Researcher: How can an antibody grip a helical surface where small alanines and greasy side chains lie among charged ones? The target is a CsbD-like domain-containing protein from Exiguobacterium.

Target sequence: MKDGLNKKVDGLIDKAAGKAKEAVGKATDNQSLKREGQKDQVKGTAKEKTGQAQQNLESLKDERR

Starting antibody Fv: VH: EVQLVESGGVLVKPGGSLKLSCAASGFTFSDYYMSWVRQTPEKRLEWVATIFDSGLVKYYTDDVKGRFTVSRDNARNNLFLQMSHLRSEDTGIYYCSRLRYSGGLGFWGRGTTLTVSS VL: DIQMTQSPTSLSVSVGETVTITCRISENIDNILAWYQQKEGKSPQLLVYAASNLEDGVPSRFSGSGSGTQYSLKINSLQSEDFGNYYCQHFNPLSLTFGGGTKVEIK

Structure prediction before any mutation:
């Protein structure tokens, strides 16, 4: 029931943390941290979209009942 | 079992310096973001600082920037808060906490009490 | 800056009553909101995360709800061990923000 919400929230947090890692990586010329931050943002966006789609499906199931 | 044990809180005069420690056990410390949160005598909770898993990314509440430094030793499972230019407003119970990815502080230590008074 | 207003500041209630604590936030926070309980002399403990998910081991009489700018913690049939302080908290990648707290005490 709440799996879609949890995944969306986890995705939003991963995106925020990834943006922070990317910013610090750029400011300190740390390419590994920069790329890790970019990767976390991609993972976070995927989780956010998956979680939103799951919430939408849960809402449709409730309406059909 | 996850355990977080803070230490180092004492009475310090204004302008003084102090380093707090947090010993972590029962989990893979290097996998987690960690936070310091303090509780004022009025029982308000105030976030102080967050440090990311590798120790390279750090964030602070505005009123401690330039005075406090958070750090970690992943080999020894320790979290630290180095404080300087302490003010009476810094008085409180300091907790270390493990940040969970679902947006909460899932485990808290027992706290260590800092009093800044002349 | 995200501003959080937690109400009420205090409650005086009897065992068995139902309690609702509200947290209002100055902007939409996408359900990134947690609730904590702190008993006298103890550290805070997480009750609810992501607005509505109960932390493992938390009694089912606790529930979180809300969305957007308004969130609530409800305690159905309050028990004697539920007295203490309650806090809401929002996570922002640049900061964590706590509500001002609600003291729930025995009538």
């Amino acid at each position: 029931m709440k799996d879609g919400l949890n995944k969306k929230v986890d995705g939003l947090i991963d995106k925020a943390a990834g943006k922070a890692k990317e910013a610090v990586g750029k400011a300190t010329d740390n390419q590994s941290l920069k790329r890790e931050g970019q990767k976390d943002q991609v993972k976070g966006t995927a989780k956010e979209k998956t979680g939103q789609a799951q919430q939408n499906l849960e809402s449709l199931k409730d309406e059909r009942r | 079992e996850v355990q977080l044990v803070e230490s180092g809180g004492v009475l310090v005069k204004p302008g003084g310096s102090l380093k707090l420690s947090c010993a972590a056990s029962g989990f893979t410390f290097s996998d987690y973001y960690m936070s310091w949160v303090r509780q004022t005598p009025e029982k308000r909770l105030e976030w102080v600082a967050t440090i990311f898993d590798s120790g390279l990314v750090k964030y602070y509440t505005d009123d401690v920037k330039g005075r406090f430094t958070v750090s970690r030793d992943n080999a020894r499972n320790n979290l630290f808060l180095q404080m300087s230019h302490l003010r009476s407003e810094d008085t409180g119970i300091y907790y270390c906490s493990r940040l969970r990815y679902s947006g909460g502080l899932g485990f808290w230590g027992r706290g260590t009490t800092l009093t800044v008074s002349s | 800056d995200i501003q959080m207003t937690q109400s009420p500041t205090s409650l005086s209630v009897s065992v068995g009553e139902t309690v609702t604590i509200t947290c209002r936030i100055s902007e939409n926070i996408d359900n990134i909101l947690a609730w904590y309980q702190q008993k006298e002399g103890k550290s805070p403990q997480l009750l609810v995360y992501a607005a509505s998910n109960l932390e493992d081991g938390v009694p089912s009489r606790f529930s979180g709800s809300g969305s957007g700018t308004q969130y609530s913690l409800k305690i159905n049939s309050l028990q004697s061990e539920d007295f203490g302080n309650y806090y809401c908290q929002h996570f922002n990648p640049l900061s964590l923000t706590f509500g001002g707290g609600t003291k729930v005490e025995i009538k």

Modeller: H: and L: mark the antibody's heavy and light chains, each numbered sequentially, and target residues have no prefix. At the start, the heavy chain covers A17, A20, K21, V24 and L33 and reaches D10, while the light chain meets L5, N6, V9, L12, I13 and A16. All structures and binding changes here come from computation, with no measurement behind them.

Researcher: The first candidate is H:Y33H + H:L105F, in CDR-H1 and CDR-H3.

Modeller: It is predicted to be very harmful. H:Y33 rests on A17 and H:L105 has no stable target contact, but the variant cannot be placed reliably, so neither substitution can be singled out. The starting design stays.

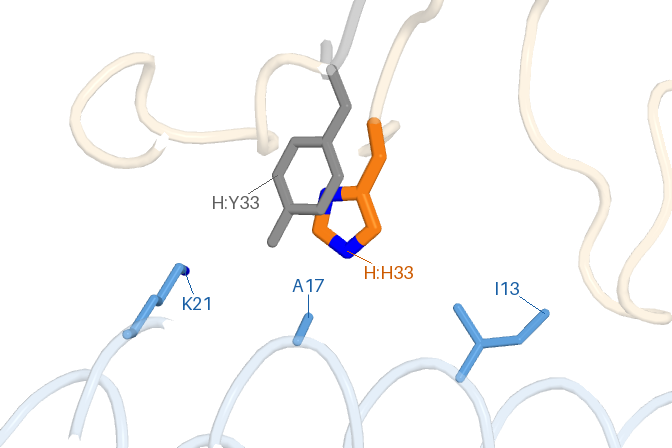
H:Y33H near I13, A17 and K21, with the old side chain gray, the new one orange and target residues blue. In every panel, a dashed line is a polar contact in that particular model; the description keeps to bonds found in a majority of the models.

Researcher: What about H:S102R, in CDR-H3?

Modeller: The modelled interaction gets stronger, making this the running best. Serine hydrogen-bonds to D10, whereas arginine lies against N6 and D10 and forms a salt bridge with the latter. Pairing opposite charges plausibly explains the gain.

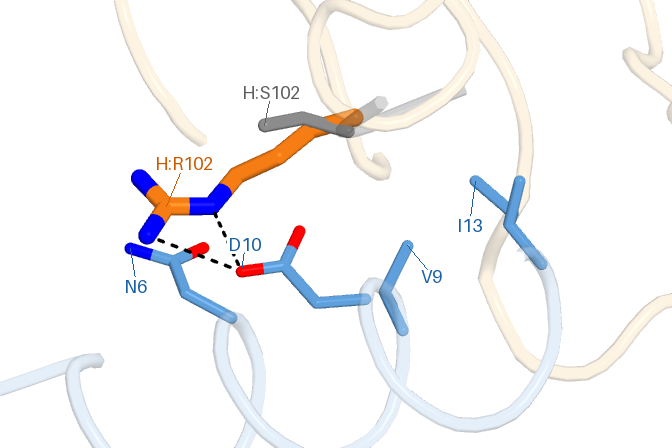
H:S102R with N6, V9, D10 and I13.

Researcher: And H:F52M, in CDR-H2?

Modeller: It is predicted to be harmless, with no gain, so phenylalanine stays. The ring covers A17, A20 and K21. Methionine keeps A17 and K21, and although H:Y33 leaves A17 and L:L94 leaves A20, a long, flexible side chain seems an adequate substitute.

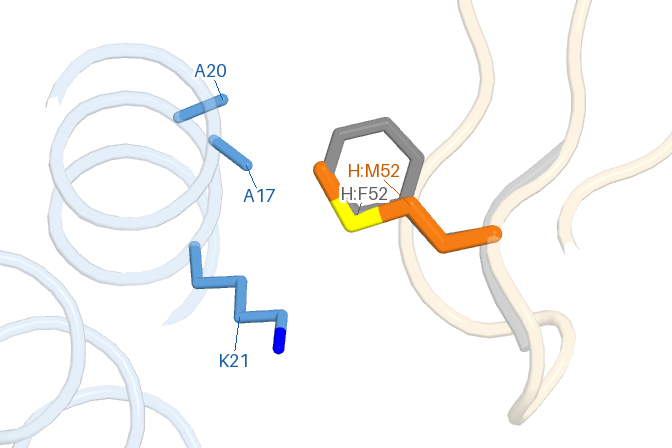
H:F52M with A17, A20 and K21.

Researcher: What does H:F52V do?

Modeller: It is predicted to diminish binding sharply and is dropped. No trustworthy pose emerges, but short, branched valine probably cannot span the surface that phenylalanine covers.

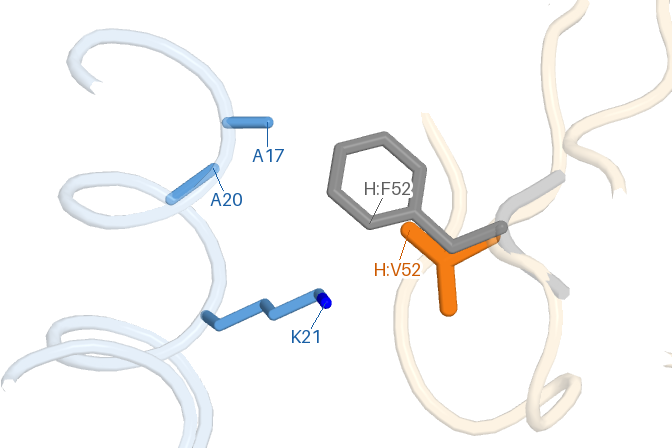
H:F52V laid onto the earlier design's pose, with A17, A20 and K21.

Researcher: How does L:L96S fare, in CDR-L3?

Modeller: It is predicted to be helpful and joins H:S102R in the running best. Neither leucine nor serine holds a steady target contact, so the effect looks indirect. H:Y101 gains a hydrogen bond to K47 and L:P93 settles against A17, perhaps because the loops shift.

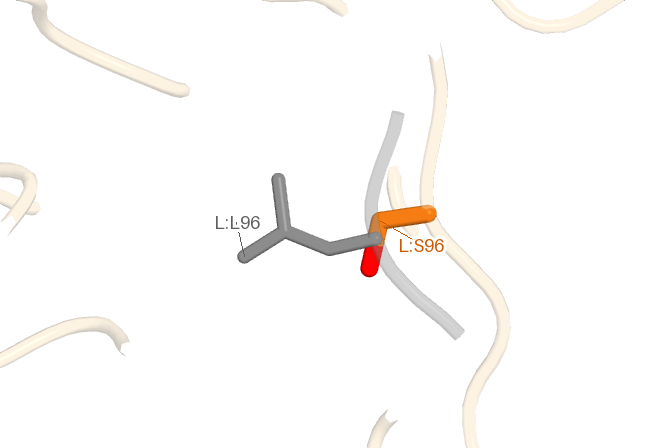
L:L96S, with no target residue close enough to draw.

Researcher: Suppose we take H:Y59H, in CDR-H2, + H:R102S.

Modeller: Predicted binding hardly changes, and the running best stands. Histidine only grazes A20, where tyrosine packs, and serine trades the D10 salt bridge for a hydrogen bond to N6. H:Y101 loses D10 and K47, but H:Y33 gains a hydrogen bond to K21 and L:I32 meets V9, which may compensate.

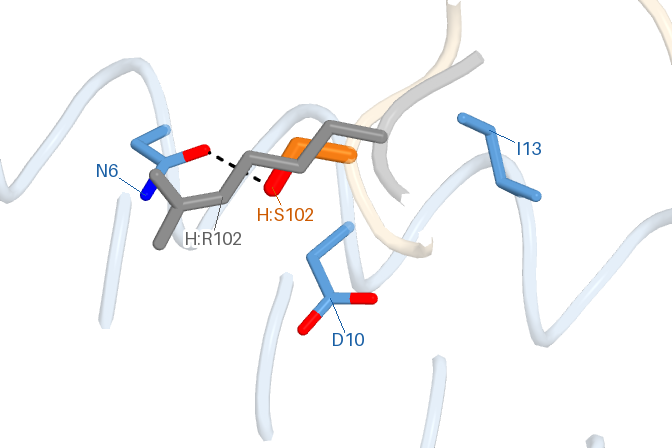
H:R102S with N6, D10 and I13.

Researcher: What about H:V57I, also in CDR-H2?

Modeller: The modelled interaction gets weaker, so valine stays. Isoleucine keeps valine's contacts with K21, V24 and L33 and adds A20. Those contacts do not explain the loss, though the extra bulk may fit poorly.

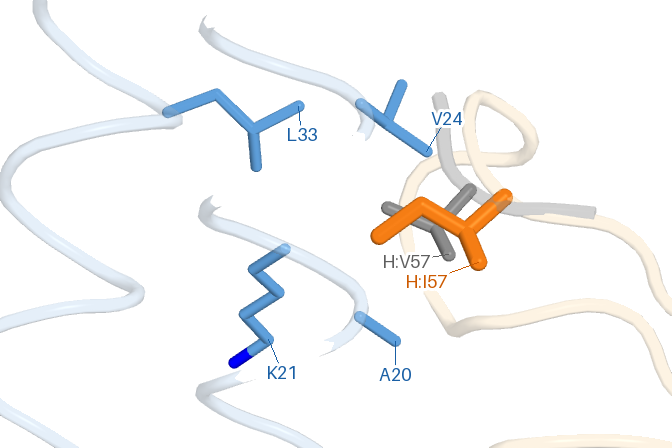
H:V57I with A20, K21, V24 and L33.

Researcher: And H:Y59W + L:L94Y, the latter in CDR-L3?

Modeller: The pair is predicted to be harmless but no better, and is left behind. Tryptophan extends from A20 to V24, while tyrosine covers A16 and A20 as leucine does. This area apparently accepts larger rings without rewarding them.

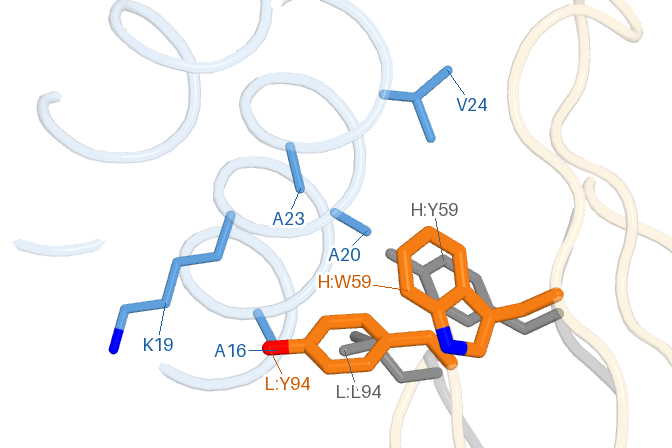
L:L94Y and H:Y59W with A16, K19, A20, A23 and V24.

Researcher: How about H:F52L + H:L56V, both in CDR-H2?

Modeller: Together they are predicted to diminish binding, and neither is kept. Leucine at H:52 loses A20, while valine at H:56 packs against L33, which its predecessor only brushes. H:D53 gains a salt bridge to K21 but approaches the similarly charged E36. H:Y59 also leaves A20 and H:V57 leaves L33, so disturbed packing may contribute.

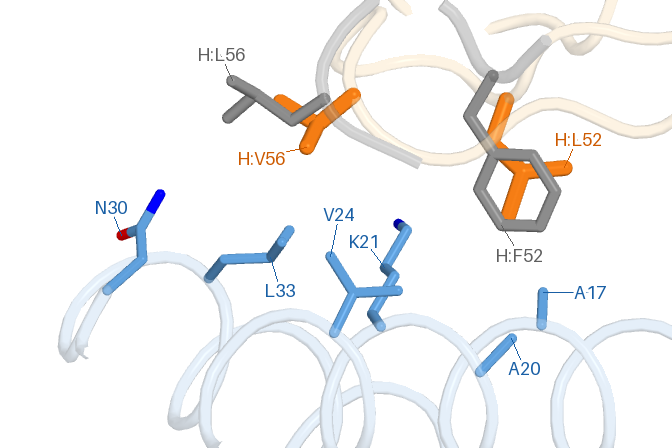
H:F52L and H:L56V with A17, A20, K21, V24, N30 and L33.

Researcher: What happens with H:R102S + L:F91Y, the latter in CDR-L3?

Modeller: This candidate is predicted to boost binding and becomes the running best, retaining L:L96S. Serine touches D10 without the salt bridge, tyrosine sits on I13 as phenylalanine does, and H:Y33 gains a hydrogen bond to K21. That bond also appears in the earlier, neutral serine candidate, so the contacts leave the gain unexplained. Tyrosine may help, but it is never tested alone.

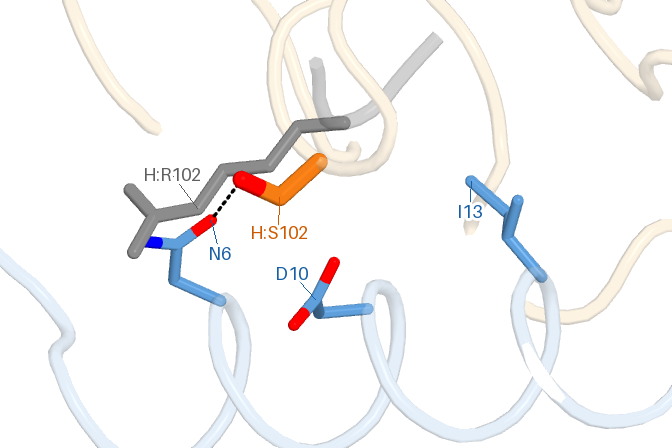
H:R102S with N6, D10 and I13.

Researcher: And L:N53T, in CDR-L2?

Modeller: It leaves the modelled interaction about level, so asparagine stays. Asparagine skims K2, L5 and N6, and threonine just K2 and N6. Such light contact probably accommodates either small polar residue.

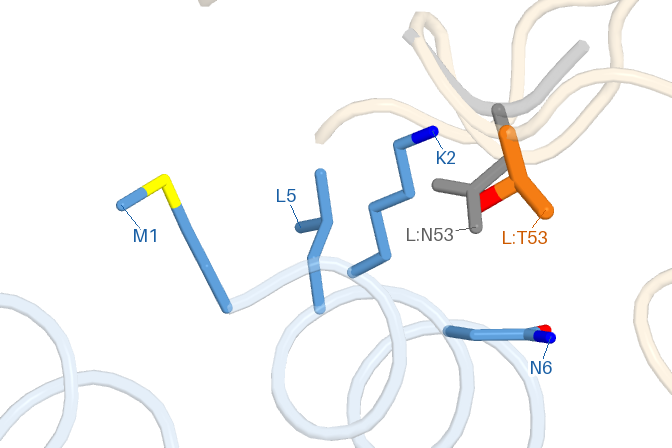
L:N53T with M1, K2, L5 and N6.

Researcher: What does H:V57E do?

Modeller: The modelled interaction gets much weaker, and valine is retained. The pose is too uncertain to read. Although K21 is nearby, a charged carboxylate probably suits the nonpolar V24 and L33 badly.

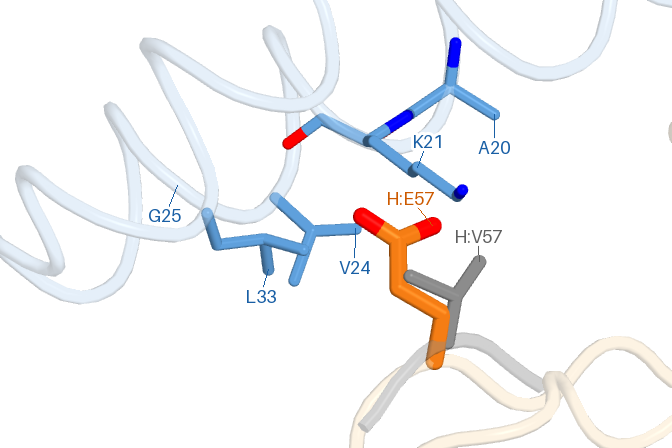
H:V57E laid onto the earlier design's pose, with A20, K21, V24, G25 and L33.

Researcher: Consider H:Y101G + L:N31G + L:S52D, in CDR-H3, CDR-L1 and CDR-L2.

Modeller: The trio is predicted to be helpful, and all three enter the running best. H:101 gives up packing on D14 and just brushes D10 and I13, while L:31 loosens its contact with L5. L:52 only skims K2 and L5, before and after. Meanwhile H:S102 and L:I32 gain packing on V9, and H:S102 makes a backbone hydrogen bond to D10. The glycines may let their neighbours sit closer, but credit cannot be divided.

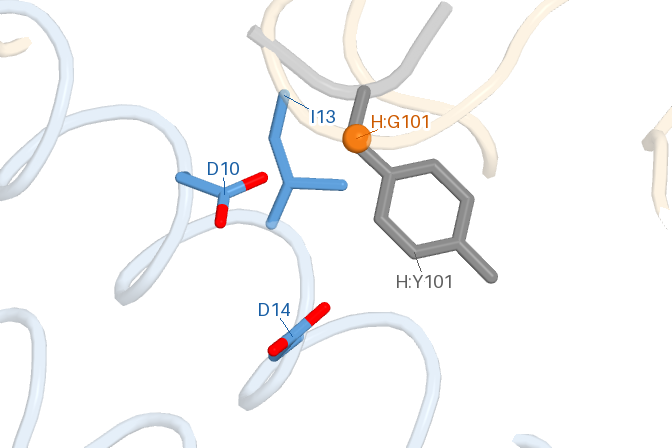
H:Y101G with D10, I13 and D14.

Researcher: How does L:I32L fare, in CDR-L1?

Modeller: It is predicted to be harmful, so isoleucine stays. Both isomers contact V9 and I13, but with leucine L:P93 gains A17 and L:L94 loses A20. The different branching may shift how the light chain sits.

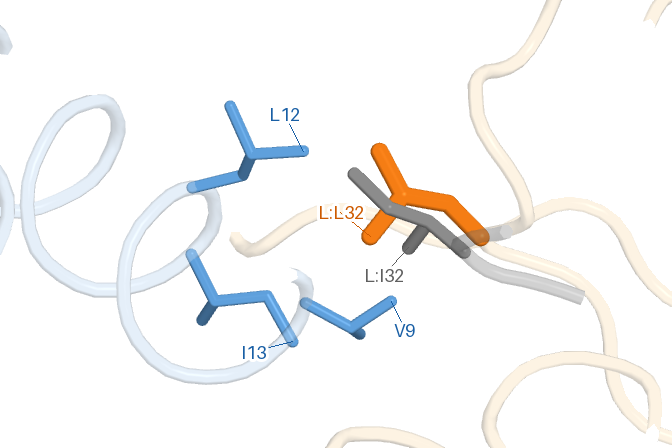
L:I32L with V9, L12 and I13.

Researcher: And H:Y33E?

Modeller: It is predicted to diminish binding greatly and is discarded. Tyrosine packs on A17 and hydrogen-bonds to K21, whereas glutamate scarcely reaches A17 and forms no salt bridge with K21. H:S102 also loses its backbone bond to D10. An opposite charge seems a poor replacement for the ring and its hydroxyl.

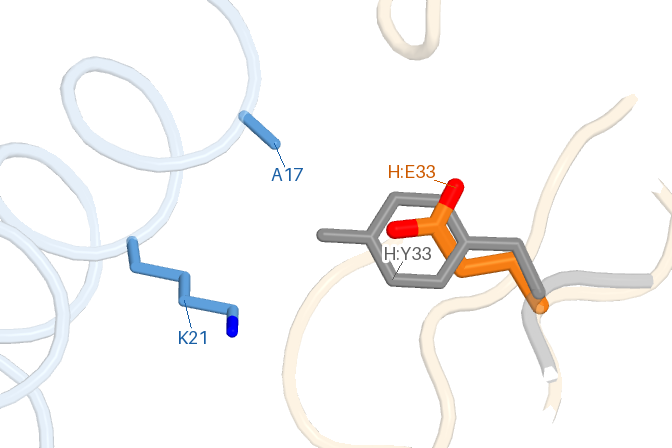
H:Y33E with A17 and K21.

Researcher: What about H:Y33I + L:I32N?

Modeller: This pair is predicted to be very harmful, and the running best holds. There is no dependable pose. One substitution removes the ring and hydroxyl facing A17 and K21, the other makes the partner of V9 and I13 polar, and either could be responsible.

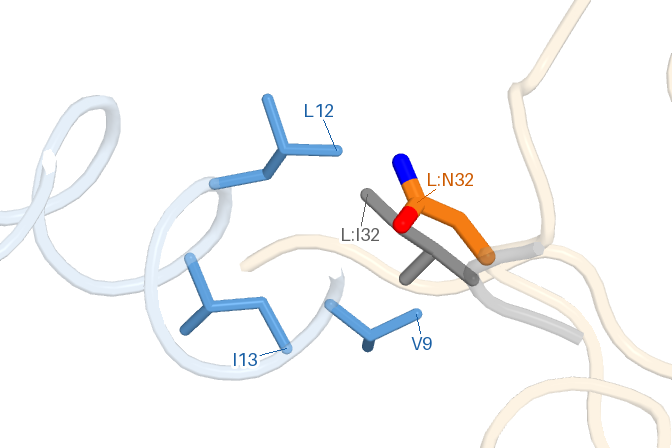
L:I32N laid onto the earlier design's pose, with V9, L12 and I13.

Researcher: Which design comes out best overall?

Modeller: The one carrying H:Y101G + L:N31G + L:S52D + L:F91Y + L:L96S, with H:102 back at serine. It has a confidently modelled interface and is predicted to bind far more strongly than the start.

Final design: VH: EVQLVESGGVLVKPGGSLKLSCAASGFTFSDYYMSWVRQTPEKRLEWVATIFDSGLVKYYTDDVKGRFTVSRDNARNNLFLQMSHLRSEDTGIYYCSRLRGSGGLGFWGRGTTLTVSS VL: DIQMTQSPTSLSVSVGETVTITCRISENIDGILAWYQQKEGKSPQLLVYAADNLEDGVPSRFSGSGSGTQYSLKINSLQSEDFGNYYCQHYNPLSSTFGGGTKVEIK

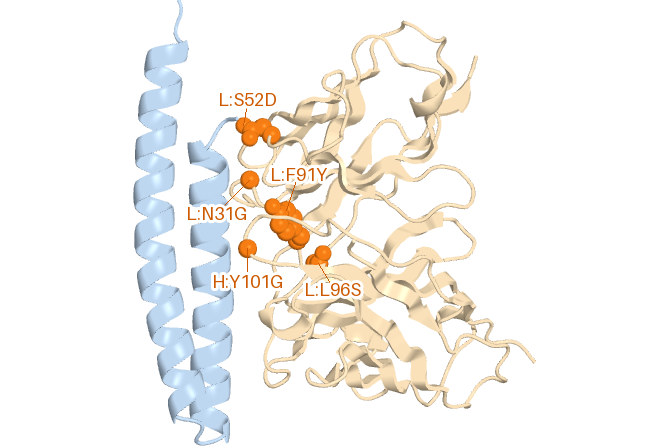
The whole final complex, with the target pale blue, the binder pale orange and side chains that differ from the start as orange spheres.

Researcher: So what does this target want from a binder?

Modeller: The predictions favor well-fitted nonpolar cover along the helical face. Around A17, A20, K21 and V24, that means tyrosine at H:33, phenylalanine or methionine at H:52, and valine at H:57, supported by H:L56 on L33 and a ring at H:59. Around V9 and I13, it means isoleucine at L:32 and an aromatic at L:91. H:102 suits a hydrogen-bond donor facing N6 and D10, either arginine or serine depending on its surroundings. Serine is favored at L:96, as are glycines at H:101 and L:31 together with L:D52.

The predictions argue against losing the H:33 tyrosine, shrinking H:52 to valine, or putting glutamate at H:33 or H:57 just because K21 is near. Even conservative swaps, to isoleucine at H:57 or leucine at L:32, are disfavored, so shape appears to matter as well as hydrophobicity.